Interviewer: The target is UDP-glucose 4-epimerase from Burkholderia, possibly a single domain of it: MTLQGNIHERDWSVEVETRPCESGEFRCRVSVEHGTGAGRFHHTFEHSHAYPTEHEAMIEGLRAGMTWIELKMSQAFNV

The starting nanobody, numbered sequentially along its chain, is: QVKLEESGGGLVQAGRSLRLSCAASEHLSNANVAGWFRQAPGKERESVAVIFNYSGRTSYADSVKGRFTISRDNAKKTLYLQMNSLKPEDTAVYYCAAVFSSGGDEASWGQGTQVTVSS

Backbone model:
Amino acid sequence: MTLQGNIHERDWSVEVETRPCESGEFRCRVSVEHGTGAGRFHHTFEHSHAYPTEHEAMIEGLRAGMTWIELKMSQAFNV
Amino acid sequence: QVKLEESGGGLVQAGRSLRLSCAASEHLSNANVAGWFRQAPGKERESVAVIFNYSGRTSYADSVKGRFTISRDNAKKTLYLQMNSLKPEDTAVYYCAAVFSSGGDEASWGQGTQVTVSS
Repeated sequence: MTLQGNIHERDWSVEVETRPCESGEFRCRVSVEHGTGAGRFHHTFEHSHAYPTEHEAMIEGLRAGMTWIELKMSQAFNV
Repeated sequence: QVKLEESGGGLVQAGRSLRLSCAASEHLSNANVAGWFRQAPGKERESVAVIFNYSGRTSYADSVKGRFTISRDNAKKTLYLQMNSLKPEDTAVYYCAAVFSSGGDEASWGQGTQVTVSS
């Protein structure tokens, strides 16, 4: 059984899906969407770290997705 | 276009404090990210402090950590920078900027406010 979590806001979202790995730990796949029109993007990645529990993997996956969006949005300042 | 206007700059002695304000024409809850930036004479503009709407996380330049605090008041549509223990090297034009949903991926910038810190 996989655990899914998401955060959905007006112009962005993060979705996480957990999966077990051979170690008995859990990894996650993170999908992010952001923007409207010409600035819209969608990006999916595998979190590089495995966690002891499915809940922890889901929570850390959500954090990783939000961090990715934060870094992407900060590029608009060009500094 | 969302308009941003800085205020609160001026001449101040080293060790003293100033509070900058940035008035926005739109609620800051509609800004995905907002921040304060500065440019000293002859230097490139640099990030000072940034606040992220959806996480509430803040990020600071190492040179201002522990002395400056970014905050916002969405009801007043205002972004603040509390600057304590000011140093001469903090002398710069300070800009507020934000990325609003209505502006796509482009930042809206204020025109800047001068902060001058004397010894």

Designer: All structures and binding outcomes here are computer predictions, not measurements.

Interviewer: The first trial is V33R/Y54V/A98I, one substitution in each of the binder's CDR loops. Would you keep it or drop it?

Designer: Drop it; predicted binding suffers. Neither design has a reliable pose, so contacts can't explain why. The start remains the template, the design we build on.

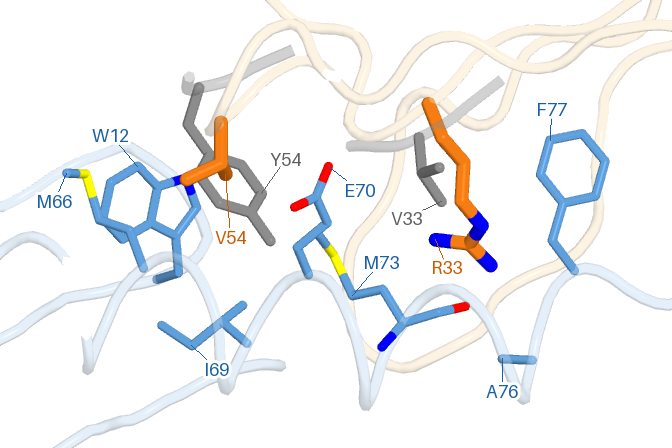
Y54V and V33R with target W12, E70, M73 and F77, showing old side chains in gray, new ones in orange and target residues in blue. Only one of the repeated predictions is pictured each time, with dashes for its possible hydrogen bonds; the discussion ignores those that don't recur across predictions.

Interviewer: Does D105N, in CDR3, improve affinity?

Designer: No, predicted affinity is steady. Removing the negative charge leaves the pose uncertain, and the template stays.

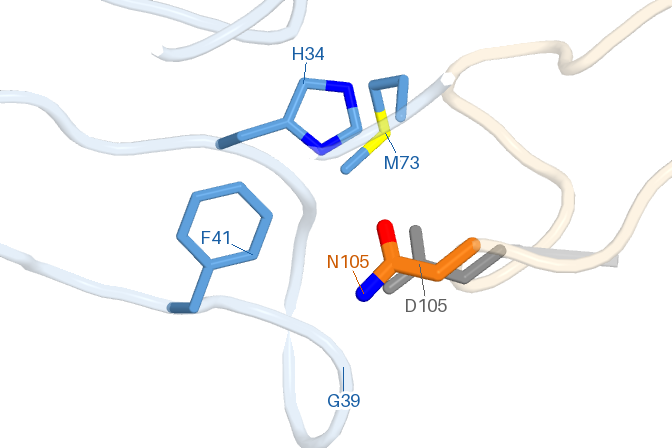
D105N with target H34, G39, F41 and M73.

Interviewer: Rank N30Q/A97L/D105S, in CDR1 and CDR3, against the template.

Designer: The template is predicted to bind more strongly. Two side chains grow and a charge goes, but there is no dependable interface to interpret.

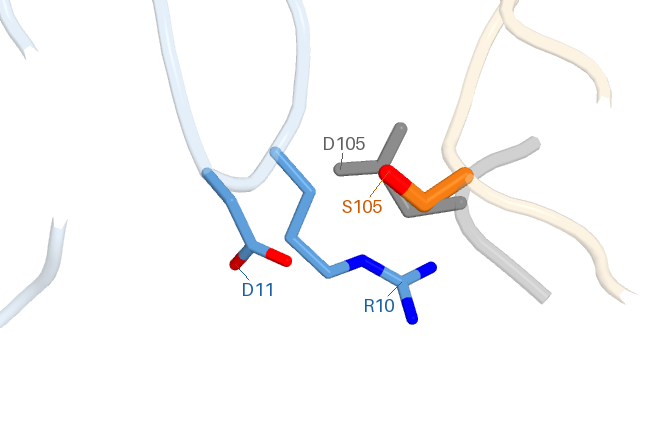
D105S with target R10 and D11, the old binder overlaid on the new pose.

Interviewer: After N32S/S55K/V99Y, across all three loops, how well does it bind?

Designer: Less well than before, the prediction says. Its placement is still unresolved, so the cause is unclear.

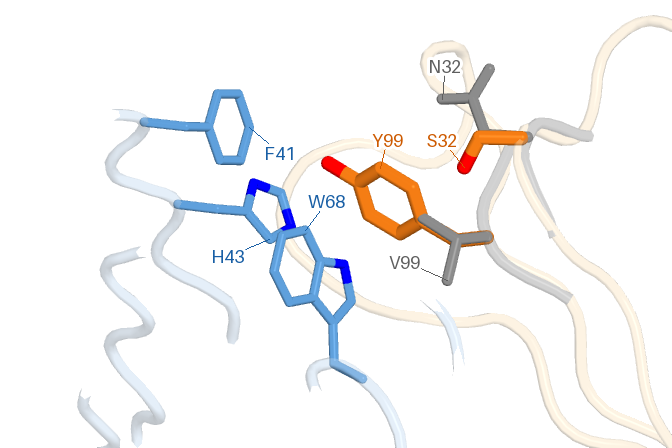
V99Y and N32S with target F41, H43 and W68, the old binder overlaid on the new pose.

Interviewer: Is N32L/A34W/S101Y bad news for binding?

Designer: Yes, modelled binding suffers. This extra hydrophobic bulk in CDR1 and CDR3 brings no convincing fit.

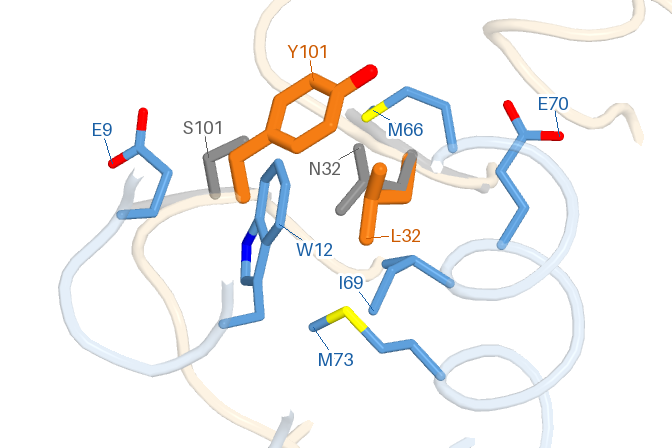
N32L and S101Y with target W12, I69, E70 and M73, the old binder overlaid on the new pose.

Interviewer: What is the expected affinity change for N32L/F52K/A98L?

Designer: A predicted decrease. CDR2 trades a ring for a charge and the other loops gain leucines, but without a trustworthy pose I can't assign blame.

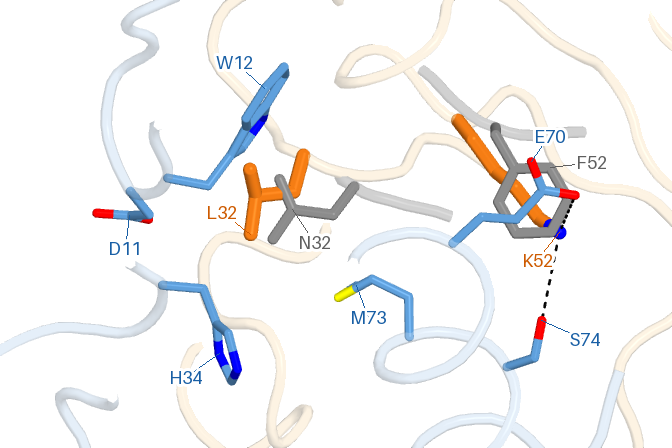
N32L and F52K with target W12, H34, E70 and S74.

Interviewer: Would you keep or drop F52Y/N53Q/D105G?

Designer: Keep it; predicted binding improves, and it becomes the template. A well-defined pose emerges against a target helix. In CDR2, Y52 rests against target E70 and Q53 grazes it, while G105 in CDR3 just reaches target A76. Tyrosine's hydroxyl may suit that polar spot, but the three substitutions can't be credited separately.

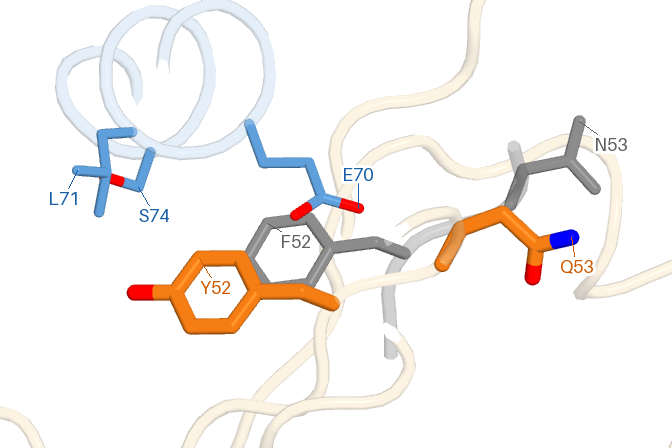
F52Y and N53Q with target E70, L71 and S74.

Interviewer: Does V33D, in CDR1, improve affinity?

Designer: No, predicted affinity drops sharply. V33 nestles against target M73, S74 and F77, and with aspartate the pose becomes uncertain. Burying a charge on that largely nonpolar patch is probably costly.

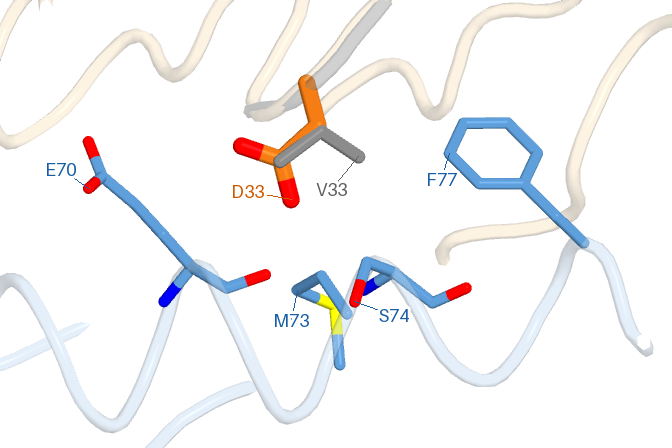
V33D overlaid on the earlier pose, with target M73, S74 and F77.

Interviewer: Which binds more strongly, the template or A34T next door?

Designer: Neither; they look equivalent in the prediction, so A34 stays. Alanine only brushes target F77, while threonine has no consistent contact, and binder V33 loses target M73. Those contacts seem to matter little here.

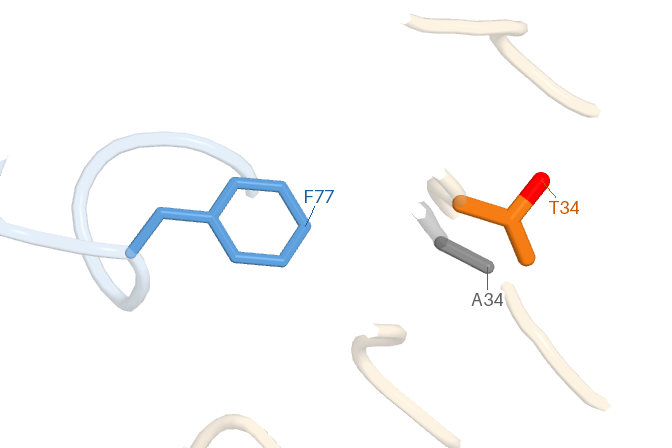
A34T with target F77.

Interviewer: How well does it bind after Y52K/Q53D/A98L?

Designer: Far less well, by prediction, with no clear pose left. The ring against target E70 is gone, aspartate may repel that glutamate, and leucine may crowd target F77, which A98 skims. Any of these could contribute.

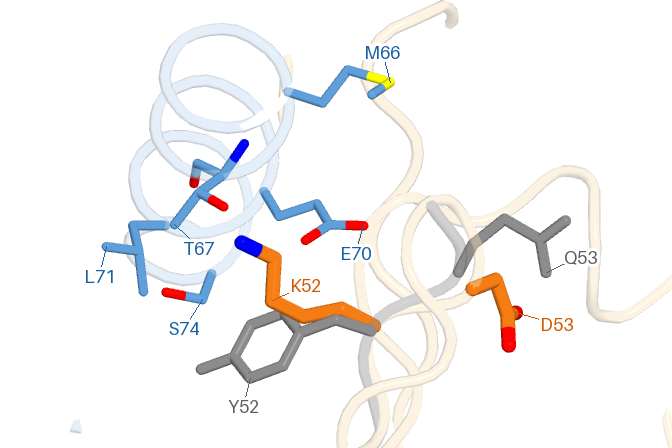
Y52K and Q53D overlaid on the earlier pose, with target T67, E70, L71 and S74.

Interviewer: Is Y52H alone bad news?

Designer: Yes, computed binding suffers, and the pose is again unreliable. Histidine's smaller, more polar ring may cover target E70 less well than tyrosine's.

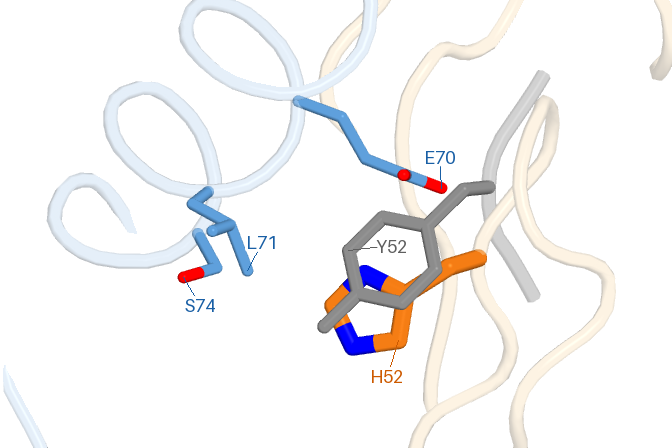
Y52H with target E70, L71 and S74.

Interviewer: What affinity change is expected for N32F, in CDR1?

Designer: A large predicted increase, making this the template. Asparagine lies against only target M73. Phenylalanine reaches I69, E70 and M73 on the target's helix and W12 and H34 on its strands, apparently filling a mostly hydrophobic pocket between them. Binder V33 loses target M73, but binder Y52 gains target S74, and binder S101 forms a backbone hydrogen bond to target H34.

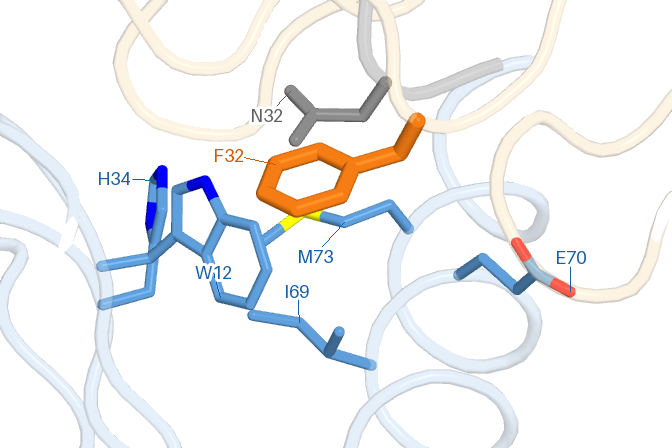
N32F with target W12, H34, I69, E70 and M73.

Interviewer: Keep or drop Y54L/S101R/E106Q, in CDR2 and CDR3?

Designer: Drop it; predicted binding weakens. L54 retains tyrosine's contacts with target W12 and M66 and its backbone hydrogen bond to E70, adding some packing there. R101 swaps the bond to target H34 for salt bridges with target E9 and D11, and position 106 still only grazes target A76. Meanwhile, binder F32 loses target E70 and binder Y52 loses target S74. The salt bridges apparently don't make up for the other changes.

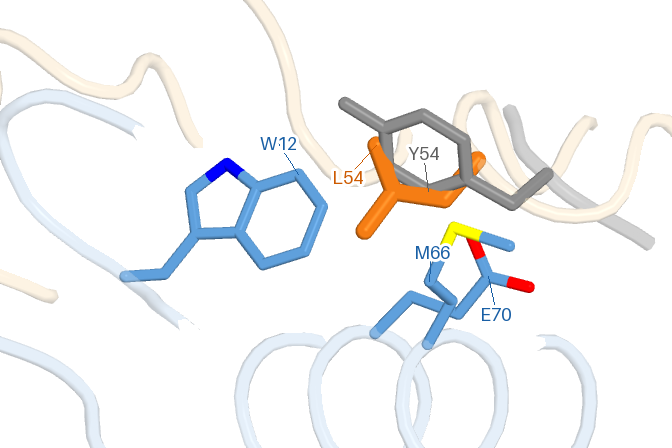
Y54L with target W12, M66 and E70.

Interviewer: Does A34M/Y54F/E106Q improve affinity?

Designer: Yes, predicted affinity improves, and all three enter the template. F54 keeps a ring against target W12 and M66, preserves the backbone bond to target E70 and now leans on that residue too. Binder V33 regains target M73. M34 and Q106, like their predecessors, merely brush target F77 and A76, respectively. A less polar ring plausibly suits position 54, though this trial doesn't isolate it.

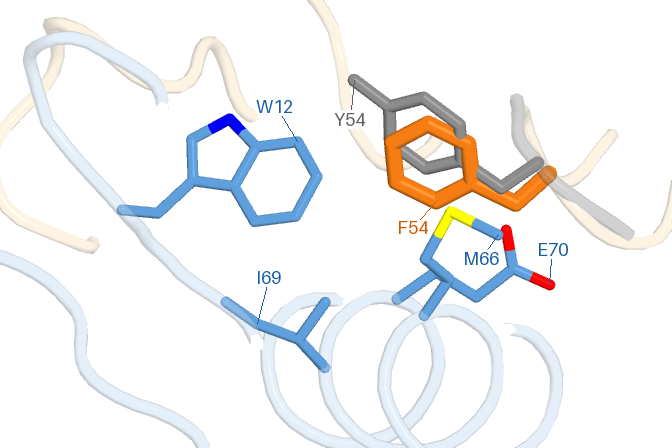
Y54F with target W12, M66, I69 and E70.

Interviewer: Rank S55I, in CDR2, against the template.

Designer: The template is predicted to be stronger. Serine makes both backbone and side-chain hydrogen bonds to target E70. Isoleucine keeps only the former, while adding contact with target T67 and L71. Binder V33 also shifts from target M73 to E70, and binder Y52 loses target S74. The hydroxyl seems worth more than the added nonpolar surface.

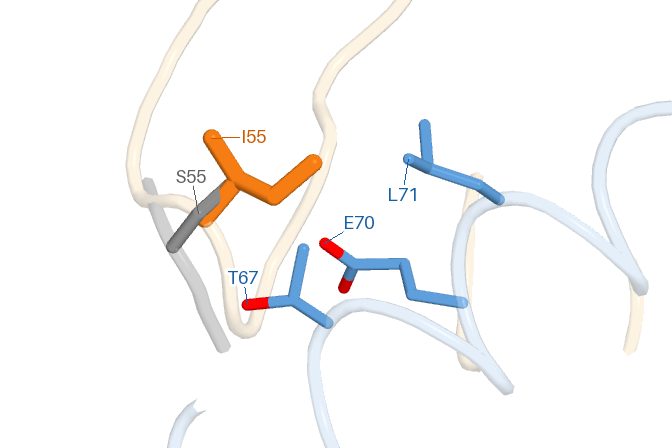
S55I with target T67, E70 and L71.

Interviewer: After F54I, how well does it bind?

Designer: Much less well, according to the prediction. Isoleucine touches the same target residues, W12, M66 and E70, but neighbouring binder Q53 loses its backbone hydrogen bond to E70. That may explain only part of so large a drop. A branched side chain perhaps fits less snugly than a flat ring and disturbs the loop.

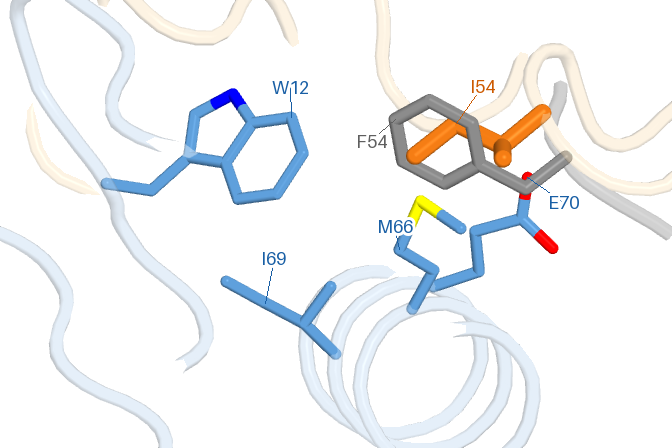
F54I with target W12, M66, I69 and E70.

Interviewer: Is F54I/S55L/A98G bad news for binding?

Designer: Yes, predicted binding falls, so the template stands. I54 adds target I69, L55 trades the side-chain bond to target E70 for packing along M66, T67 and E70, and G98 still only skims target F77. Binder F32 slips from target I69 and E70 toward D11, binder Y52 loses target L71, and binder N30 gains a hydrogen bond to target R10. The loss is milder than with F54I alone, for reasons these contacts don't settle.

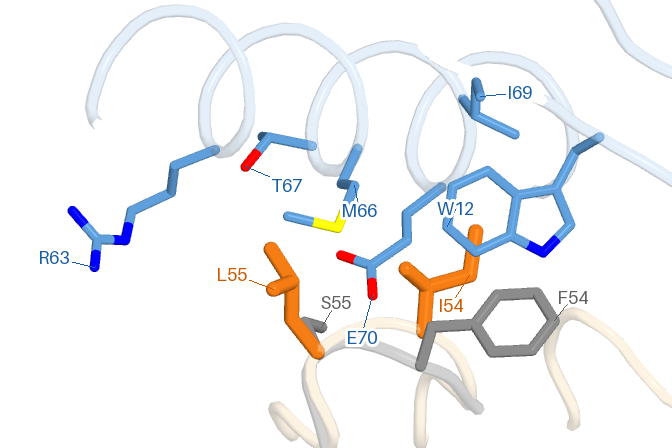
F54I and S55L with target W12, M66, T67, I69 and E70, the old binder overlaid on the new pose.

Interviewer: Which design is best overall?

Designer: The one carrying N32F/A34M/F52Y/N53Q/Y54F/D105G/E106Q, which has a confidently modelled interface and is predicted to bind far better than the start: QVKLEESGGGLVQAGRSLRLSCAASEHLSNAFVMGWFRQAPGKERESVAVIYQFSGRTSYADSVKGRFTISRDNAKKTLYLQMNSLKPEDTAVYYCAAVFSSGGGQASWGQGTQVTVSS

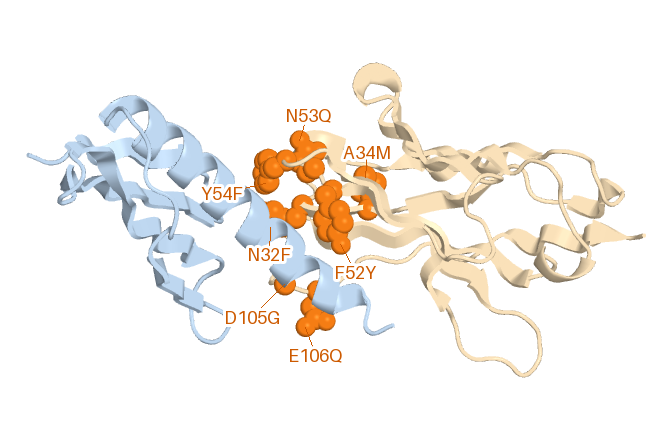
The final complex, with the target pale blue, the binder pale orange and side chains that differ from the start as orange spheres.

Interviewer: What does this target want from a binder?

Designer: The predictions favor nonpolar cover along the target's helix, with hydrogen bonds to its E70. In CDR1, that means phenylalanine at 32, between the helix and strands, and a nonpolar valine at 33. In CDR2, it means tyrosine at 52, an aromatic ring at 54 against target W12 and M66, and serine's hydroxyl at 55, with positions 53 to 55 making backbone hydrogen bonds to target E70.

Binder A97, V99 and A107 in CDR3, with framework F37 and W109, surround target F77, while binder S101 bonds to target H34, though no trial tests these individually. The predictions argue against aspartate at binder position 33, histidine at 52, a branched aliphatic side chain at 54 and hydrophobic bulk at 55.